# Swapping side chains on a minibinder for a Klebsiella glycosyltransferase

The target, a glycosyltransferase from Klebsiella pneumoniae or possibly one domain of it: MHTNNLSGFSTSVWAVAKKNKIKIVHTARDYYLMHPNCTLFKNNENMNVKSLNVKAWSFFKKKKSAKIDVFIGISEFITNLHKNNGFFRESLCTTIYNPVVVNAIKQGENTQLTNKRVGFIGRLSEEKGFLEYCELAKNNRNYTFFAAGNYISEKEKERLSKFSNDANVNVLGYVPVEKFFNMVDIVILPIKWNEPFGRVVVESVLAGKLVISRKVGSLPELSQILPNIRLVDSLIDEFDEV

The starting minibinder, 73 residues long: QYFVEAGVEQDDDDPGIWDLFFNIAPVLPGAEDGKEYVEPNALYFALPVPLKSEAEAEALAERKEEKYDRQVN

Here is the predicted structure of the unmutated complex.
Amino acid sequence: MHTNNLSGFSTSVWAVAKKNKIKIVHTARDYYLMHPNCTLFKNNENMNVKSLNVKAWSFFKKKKSAKIDVFIGISEFITNLHKNNGFFRESLCTTIYNPVVVNAIKQGENTQLTNKRVGFIGRLSEEKGFLEYCELAKNNRNYTFFAAGNYISEKEKERLSKFSNDANVNVLGYVPVEKFFNMVDIVILPIKWNEPFGRVVVESVLAGKLVISRKVGSLPELSQILPNIRLVDSLIDEFDEV
Amino acid sequence: QYFVEAGVEQDDDDPGIWDLFFNIAPVLPGAEDGKEYVEPNALYFALPVPLKSEAEAEALAERKEEKYDRQVN
Repeated sequence: MHTNNLSGFSTSVWAVAKKNKIKIVHTARDYYLMHPNCTLFKNNENMNVKSLNVKAWSFFKKKKSAKIDVFIGISEFITNLHKNNGFFRESLCTTIYNPVVVNAIKQGENTQLTNKRVGFIGRLSEEKGFLEYCELAKNNRNYTFFAAGNYISEKEKERLSKFSNDANVNVLGYVPVEKFFNMVDIVILPIKWNEPFGRVVVESVLAGKLVISRKVGSLPELSQILPNIRLVDSLIDEFDEV
Repeated sequence: QYFVEAGVEQDDDDPGIWDLFFNIAPVLPGAEDGKEYVEPNALYFALPVPLKSEAEAEALAERKEEKYDRQVN
């Protein structure tokens, strides 16, 4: 049996499989085993996995994870985070990156050519760093800023759109990834949460873009494998140095 | 009917503190051993307590587990 999304079923499926002597493989694509929010992100920061709030949920799931025969993380970060916090003690643990479907990417090196068109793509949310993106745009009006994606809800749209309007960010809504890459020279993904894989970062690099992101989650290991990724601690302070 | 379980762990930051963990969950209909539940319906909570040993922590957690079991069943 292979499990990878438990938010609808819970870890009870593991007990049933073990009672029937079925081998179990689990792939972690989020942080459900550690917290019910699945992101380990709250109040504009990554949660401490050793805090009692996290442990209250994770303590019993950690014990149940000993039933797993093979554990697969979608990055070294998520693999090691689970292992180092007592999950999967009886498992063979390994990392297997998500496959990336390569769209028709035009041959082109665009690391610094015009440097005037900047893009953000993904959910327009705090954990993806949308507020930091808007602040950057406000301080750099000599660049053109685009944001492709949707808000989580109408309430979040009302709250967050004032920042994009004040900063003169061109919010596009949903845009096919190929069209987005044709509009921009630089992709800025100031991700705040510990991103488990970073598919959009990989896609942006394969499209020949300079990617500016943060030192969180899987991003440091991706930056050692792929070219043209710049990781920053402060986007505002370090943008002019790129 | 409710499933109640407890566990203990020495606090990561203070070795004089023991963290008591509890789970109280409505049992799924038809569960043969009374231990099957859906995690979104469960109440998970923790009590940090100053104690001298694992044995004291286990004894206190067991007493509280029995109390909670009586309260909900």

The site is largely helical. On the target, Leu52, Ala56, Trp57, Phe59 and Phe60 form a hydrophobic surface amid Lys55, Lys61 and Lys64. Nearby lie the target's Tyr32 and a loop, Gly8 to Ser10, that leads into a helix.

Each step makes one or two swaps in the best design so far. All structures and effects here come from computer predictions of the interface, not from measurements.

## Step 1: p.Glu36Val and p.Glu39Asn

Problem: Is binding to the target diminished in this variant?

Solution: Yes, predicted binding is diminished, and both swaps are dropped. Binder Glu39 starts with hydrogen bonds to target Thr11 and Tyr32 and a salt bridge to target Lys61, while binder Glu36 only grazes the surface. The variant cannot be placed reliably. Losing the salt bridge is a plausible cause, but neither swap is tested alone.

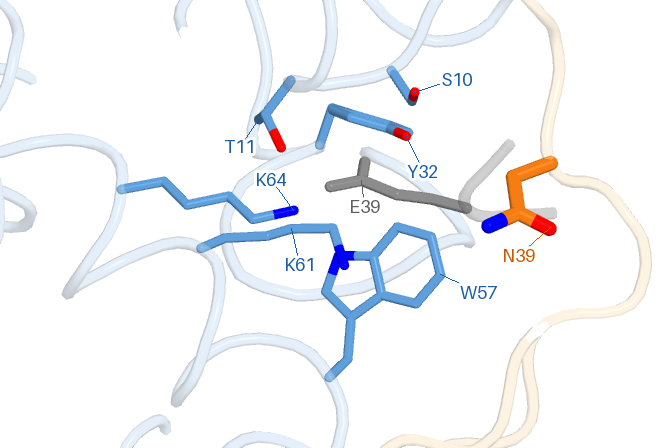
Binder p.Glu39Asn laid onto the earlier pose near target Thr11, Tyr32 and Lys61, with the old side chain gray, the new one orange and target residues blue. Only one of the repeated predictions is pictured each time, with dashes for its possible hydrogen bonds; the discussion ignores those that don't recur across predictions.

## Step 2: p.Val38Asp

Problem: How does this variant stack up against the best design so far?

Solution: It comes out ahead on predicted binding, and the swap is kept. In the binder's loop, Val38 brushes target Ser10, whereas Asp38 has no lasting contact. The benefit may be indirect: binder Tyr37 now rests against target Lys64, and binder Glu39 gains a hydrogen bond to target Ser10.

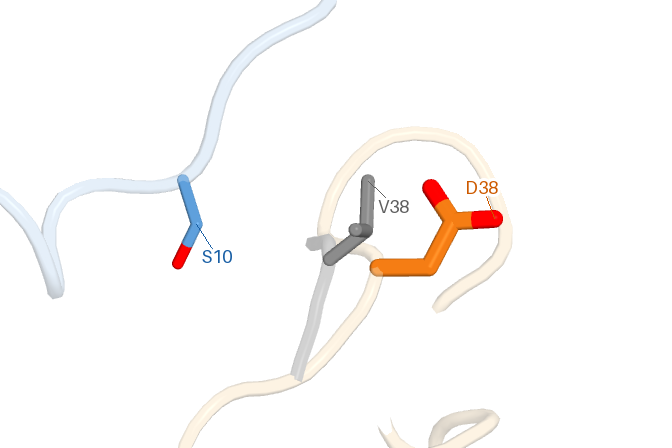
Binder p.Val38Asp beside target Ser10.

## Step 3: p.Ala6Gly and p.Glu39Asp

Problem: If this variant were made, would it lose grip on the target?

Solution: No, its grip is expected to stay about the same, and neither swap is kept. Binder position 6 skims target Phe60 either way. The shorter Asp39 gives up contacts with target Ser10, Thr11 and Lys64 for a hydrogen bond to target Tyr32 and a salt bridge to target Lys61, possibly an even trade.

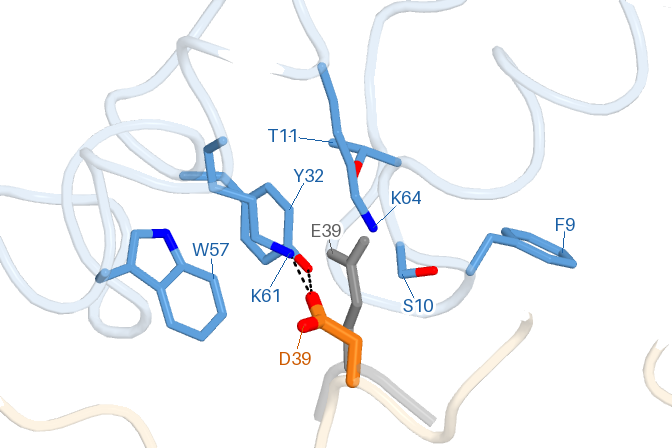
Binder p.Glu39Asp among target Ser10, Thr11, Tyr32, Lys61 and Lys64.

## Step 4: p.Leu28Ile and p.Glu32Ala

Problem: It is a basic question, but what do these swaps do to affinity?

Solution: They leave predicted affinity roughly alone and are not carried forward. Neither leucine nor isoleucine at binder position 28 holds a steady contact here. Ala32 removes a salt bridge to target Lys19, while binder Glu39 gains a hydrogen bond to target Tyr32. The lost bridge seems either minor or compensated.

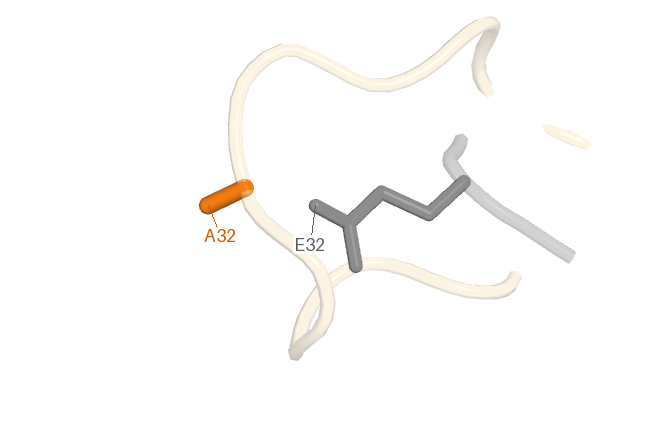
Binder p.Glu32Ala, with the old binder laid onto the new pose and no target residue close enough to draw.

## Step 5: p.Glu36Leu and p.Glu39Asp

Problem: Which direction does binding move with this pair?

Solution: Upward, in the prediction, and both swaps are kept. Where binder Glu36 hardly reaches the surface, the hydrophobic Leu36 settles against target Ser12 and Val13. Binder Asp39 again trades target Thr11 and Lys64 for Tyr32 and Lys61. This time it also meets target Trp57 and forms a backbone-to-backbone hydrogen bond with target Phe9. Elsewhere, binder Glu5 picks up a salt bridge to target Lys64.

Since Asp39 brings no net gain alongside Gly6 in step 3, the leucine or the combination may be responsible.

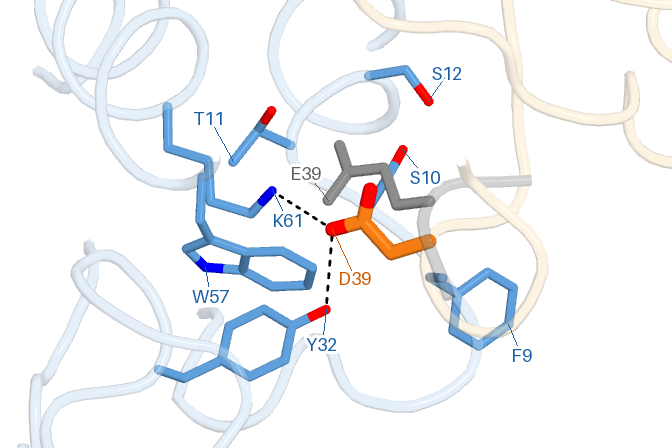
Binder p.Glu39Asp among target Phe9, Ser10, Tyr32, Trp57 and Lys61.

## Step 6: p.Phe21His and p.Phe22Met

Problem: Does this variant gain or lose affinity for the target?

Solution: It loses a great deal of predicted affinity and is discarded. Phe21, on the binder's second strand, lies against target Leu52, Lys55, Ala56, Phe59 and Phe60, while binder Phe22 merely grazes target Phe60. The variant has no dependable bound arrangement. A smaller, more polar histidine probably suits that greasy patch poorly, although the methionine may contribute.

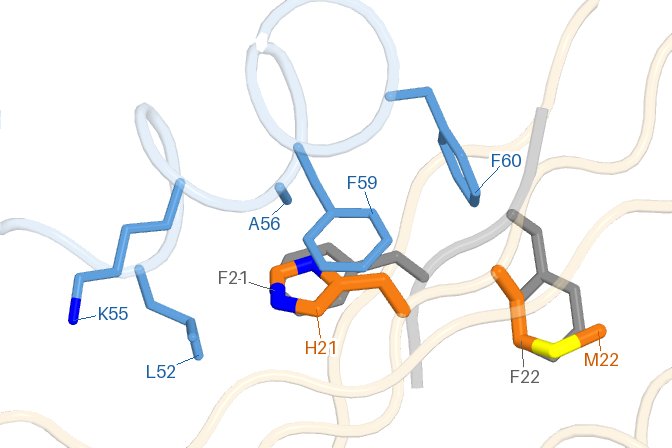
Binder p.Phe21His and p.Phe22Met with target Leu52, Lys55, Ala56, Phe59 and Phe60.

## Step 7: p.Glu66Ala

Problem: Is binding diminished by this swap?

Solution: No, computed binding is about the same, and the best design so far stands. Position 66 sits in the binder's helix and makes no sustained target contact as either residue, which probably explains why removing its charge matters so little.

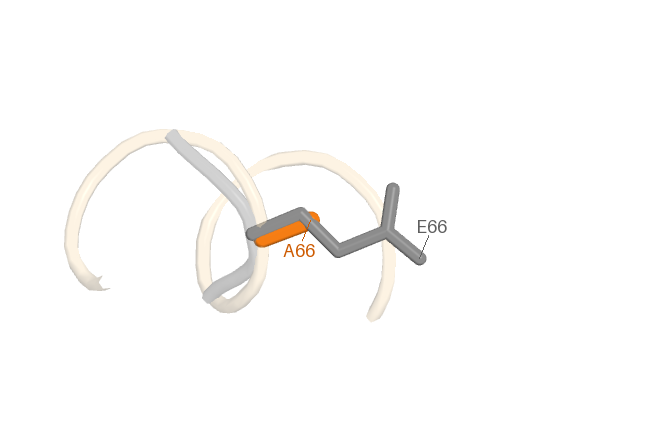
Binder p.Glu66Ala, with no target residue near enough to show.

## Step 8: p.Gly7Ile

Problem: How does this variant compare with the best design so far?

Solution: It falls far behind on predicted binding, so glycine stays. Gly7, on the binder's first strand, lightly touches target Phe59 and Phe60. With isoleucine, no trustworthy complex emerges. Glycine has no side chain, so a bulky, branched replacement may crowd those rings and hold the strand away.

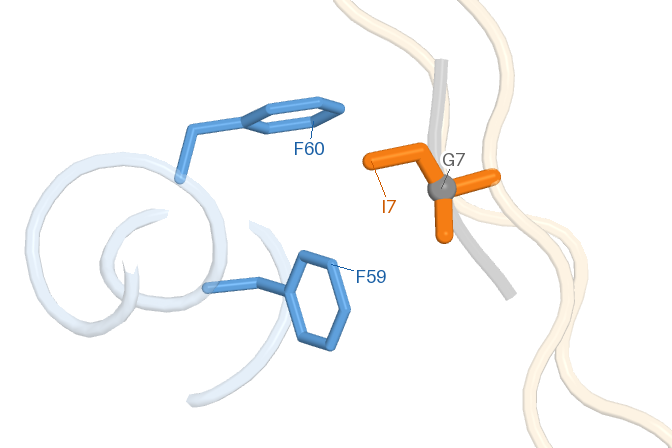
Binder p.Gly7Ile beside target Phe59 and Phe60.

## Step 9: p.Ala46Gly

Problem: Would a binder carrying this swap lose grip on the target?

Solution: Yes, its grip is predicted to loosen, so alanine stays. Ala46, on the binder's third strand, sits against target Leu52, whereas Gly46 only skims target Leu52 and Ala56. Binder Tyr37 also loses a backbone hydrogen bond to target Ser12. The methyl group likely fills a small space, and glycine's flexibility may unsettle the strand.

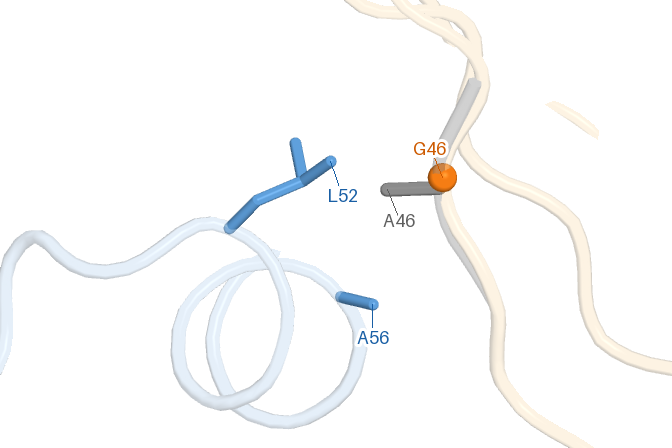
Binder p.Ala46Gly beside target Leu52 and Ala56.

## Step 10: p.Pro48Phe

Problem: Put simply, what does this swap do to affinity?

Solution: It sharply reduces predicted affinity and is dropped. Binder Pro48, also on the third strand, nestles against target Leu52, but the phenylalanine variant cannot be positioned with confidence. Being hydrophobic is apparently not enough: the large ring may not fit, or proline's backbone constraint may matter.

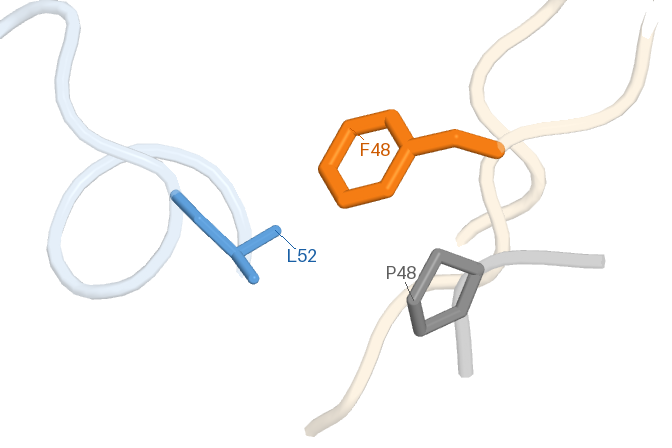
Binder p.Pro48Phe beside target Leu52.

## Step 11: p.Phe22Leu and p.Tyr44Glu

Problem: Which way does binding move with these swaps?

Solution: Predicted binding moves steeply downward, and neither is kept. Tyr44, on the binder's third strand, presses against target Trp57 and Phe60 and hydrogen bonds to target Lys61. Glu44 retains only the tryptophan contact, with no salt bridge to the lysine. Binder position 22 remains marginal, so losing tyrosine's ring is the likelier cause, though it is not isolated.

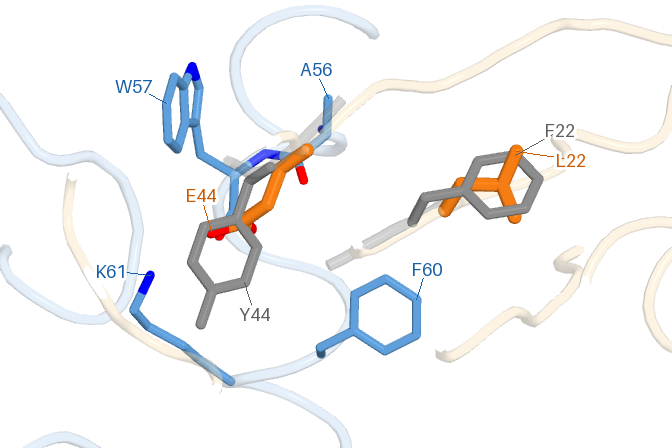
Binder p.Tyr44Glu and p.Phe22Leu with target Ala56, Trp57, Phe60 and Lys61.

## Step 12: p.Glu5Arg and p.Glu9Leu

Problem: Is affinity gained or lost with this pair?

Solution: Much predicted affinity is lost, and both glutamates stay. On the binder's first strand, Glu5 leans on target Phe60 and pairs with target Lys64, while Glu9 pairs with target Lys55. The variant's placement is uncertain. It removes both negative charges and adds a positive one, which probably sits badly among these lysines.

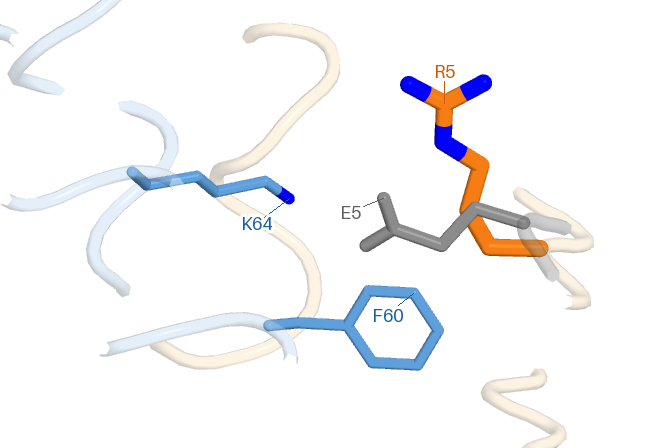
Binder p.Glu5Arg laid onto the earlier pose, near target Phe60 and Lys64.

## Step 13: p.Tyr37Gln and p.Tyr44Val

Problem: Is binding diminished when these two tyrosines are replaced?

Solution: Yes, modelled binding is diminished, and the variant is set aside. Binder Tyr37 makes backbone hydrogen bonds with target Ser10 and Ser12, plus a hydrogen bond to target Lys64. Gln37 instead lies against target Trp57 and Lys61. Binder Val44 touches target Ala56 and Trp57 but loses Phe60 and Lys61. The binder shifts, and its Glu5 and Glu9 salt bridges disappear. Either swap could be responsible.

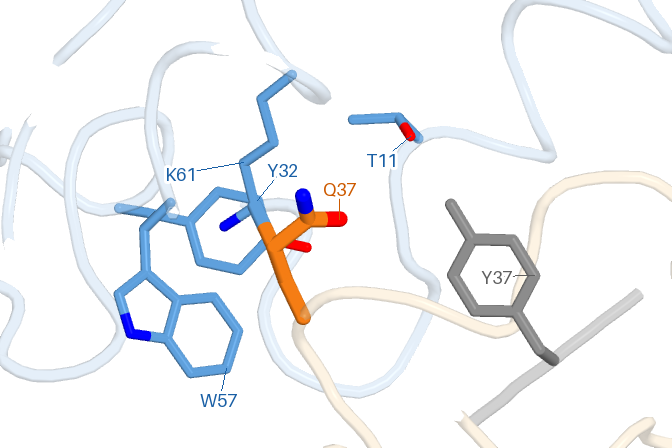
Binder p.Tyr37Gln near target Trp57 and Lys61, with the old binder laid onto the new pose.

## Step 14: p.Leu28Lys and p.Tyr44His

Problem: Where does this variant stand against the best design so far?

Solution: Behind it on predicted binding, so neither swap is kept. Binder Leu28 by now rests on target Phe9, a contact Lys28 does not hold. Binder His44 touches target Ala56 and Trp57 and hydrogen bonds to that alanine's backbone, but loses target Phe60 and Lys61. The binder shifts again. Reduced hydrophobic contact at either position could explain the decline.

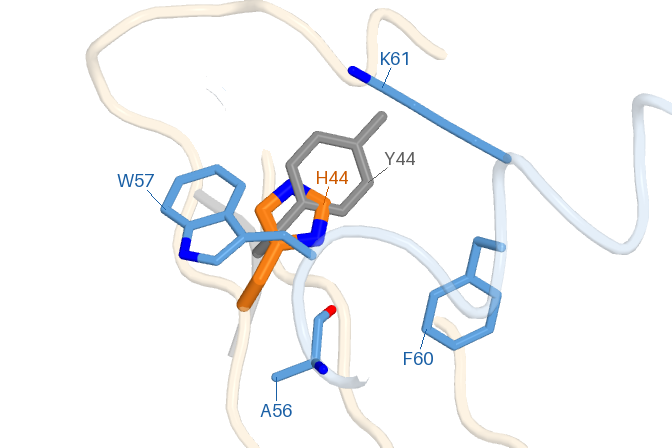
Binder p.Tyr44His with target Ala56, Trp57, Phe60 and Lys61.

## Step 15: p.Gly7Phe and p.Asp39Asn

Problem: If made, would this variant lose its hold on the target?

Solution: Yes, its hold is expected to loosen greatly, and it is discarded. No reliable complex is predicted. Binder Phe7 may crowd target Phe59 and Phe60, while the neutral Asn39 cannot reproduce aspartate's salt bridge to target Lys61. Step 8 suggests that bulk at position 7 could suffice, so asparagine's share is unknown.

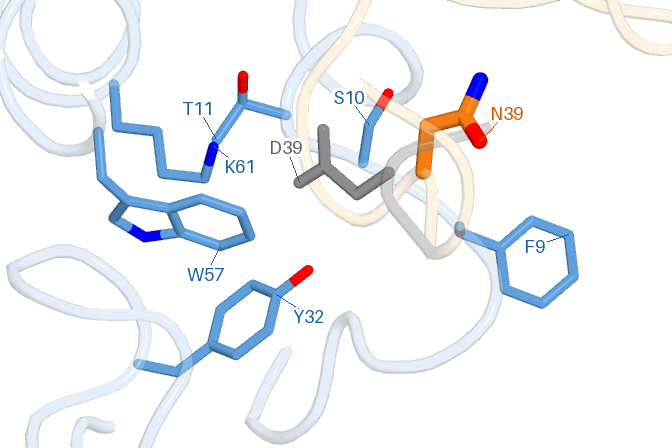
Binder p.Asp39Asn laid onto the earlier pose, near target Phe9, Tyr32, Trp57 and Lys61.

## Step 16: p.Pro40Arg and p.Glu66Ala

Problem: In plain terms, what does this pair do to affinity?

Solution: It raises predicted affinity, and both swaps are kept. Binder loop position 40 touches target Gly8 as either proline or arginine, and binder Asp38 now joins it there. Position 66 still has no steady contact, and its swap alone changes little in step 7, which points to Arg40. Arginine shows no new salt bridge, so the contacts explain little. Removing proline may let the loop settle differently.

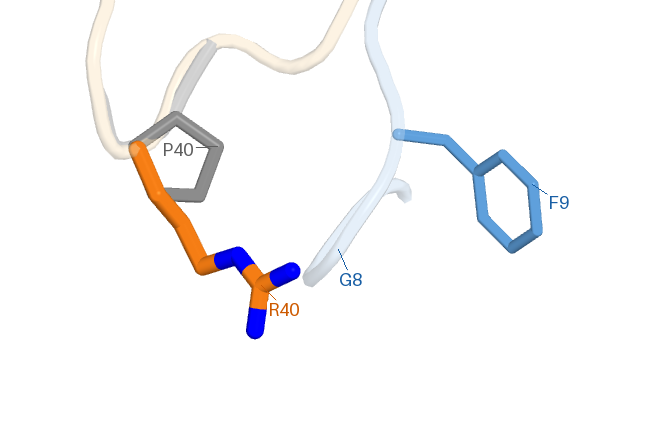
Binder p.Pro40Arg beside target Gly8 and Phe9.

## The resulting design

The overall best carries p.Glu36Leu, p.Val38Asp, p.Glu39Asp, p.Pro40Arg and p.Glu66Ala. It is predicted to bind far better than the starting design, with a confidently modelled interface.

Its sequence: QYFVEAGVEQDDDDPGIWDLFFNIAPVLPGAEDGKLYDDRNALYFALPVPLKSEAEAEALAERKEAKYDRQVN

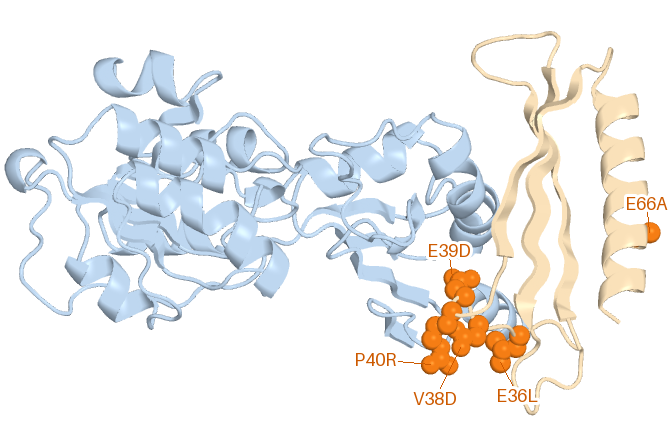
The whole final complex, with the target pale blue, the binder pale orange and side chains that differ from the start as orange spheres.

## What this target wants from a binder

The predictions favor a closely fitted hydrophobic center. Binder Phe21 and Tyr44 cover the target surface from Leu52 to Phe60, with the tyrosine also bonding to target Lys61, although both are tested only in paired swaps. Around them, the binder does best with compact residues: Gly7, Ala46 and Pro48.

At the edges, the predictions favor acidic side chains at binder positions 5, 9 and 39, facing target Lys64, Lys55 and Lys61 respectively. Every predicted gain involves the binder loop from 36 to 40, where the favored combination is hydrophobic Leu36, hydrogen-bonding Tyr37, Asp38, Asp39 and Arg40.

On the binder, the predictions argue against bulk at position 7 or 48 and against glycine at 46. With less certainty about each individual swap, they also discourage smaller or more polar residues at 21 and 44, and removing the acids that meet the target's lysines.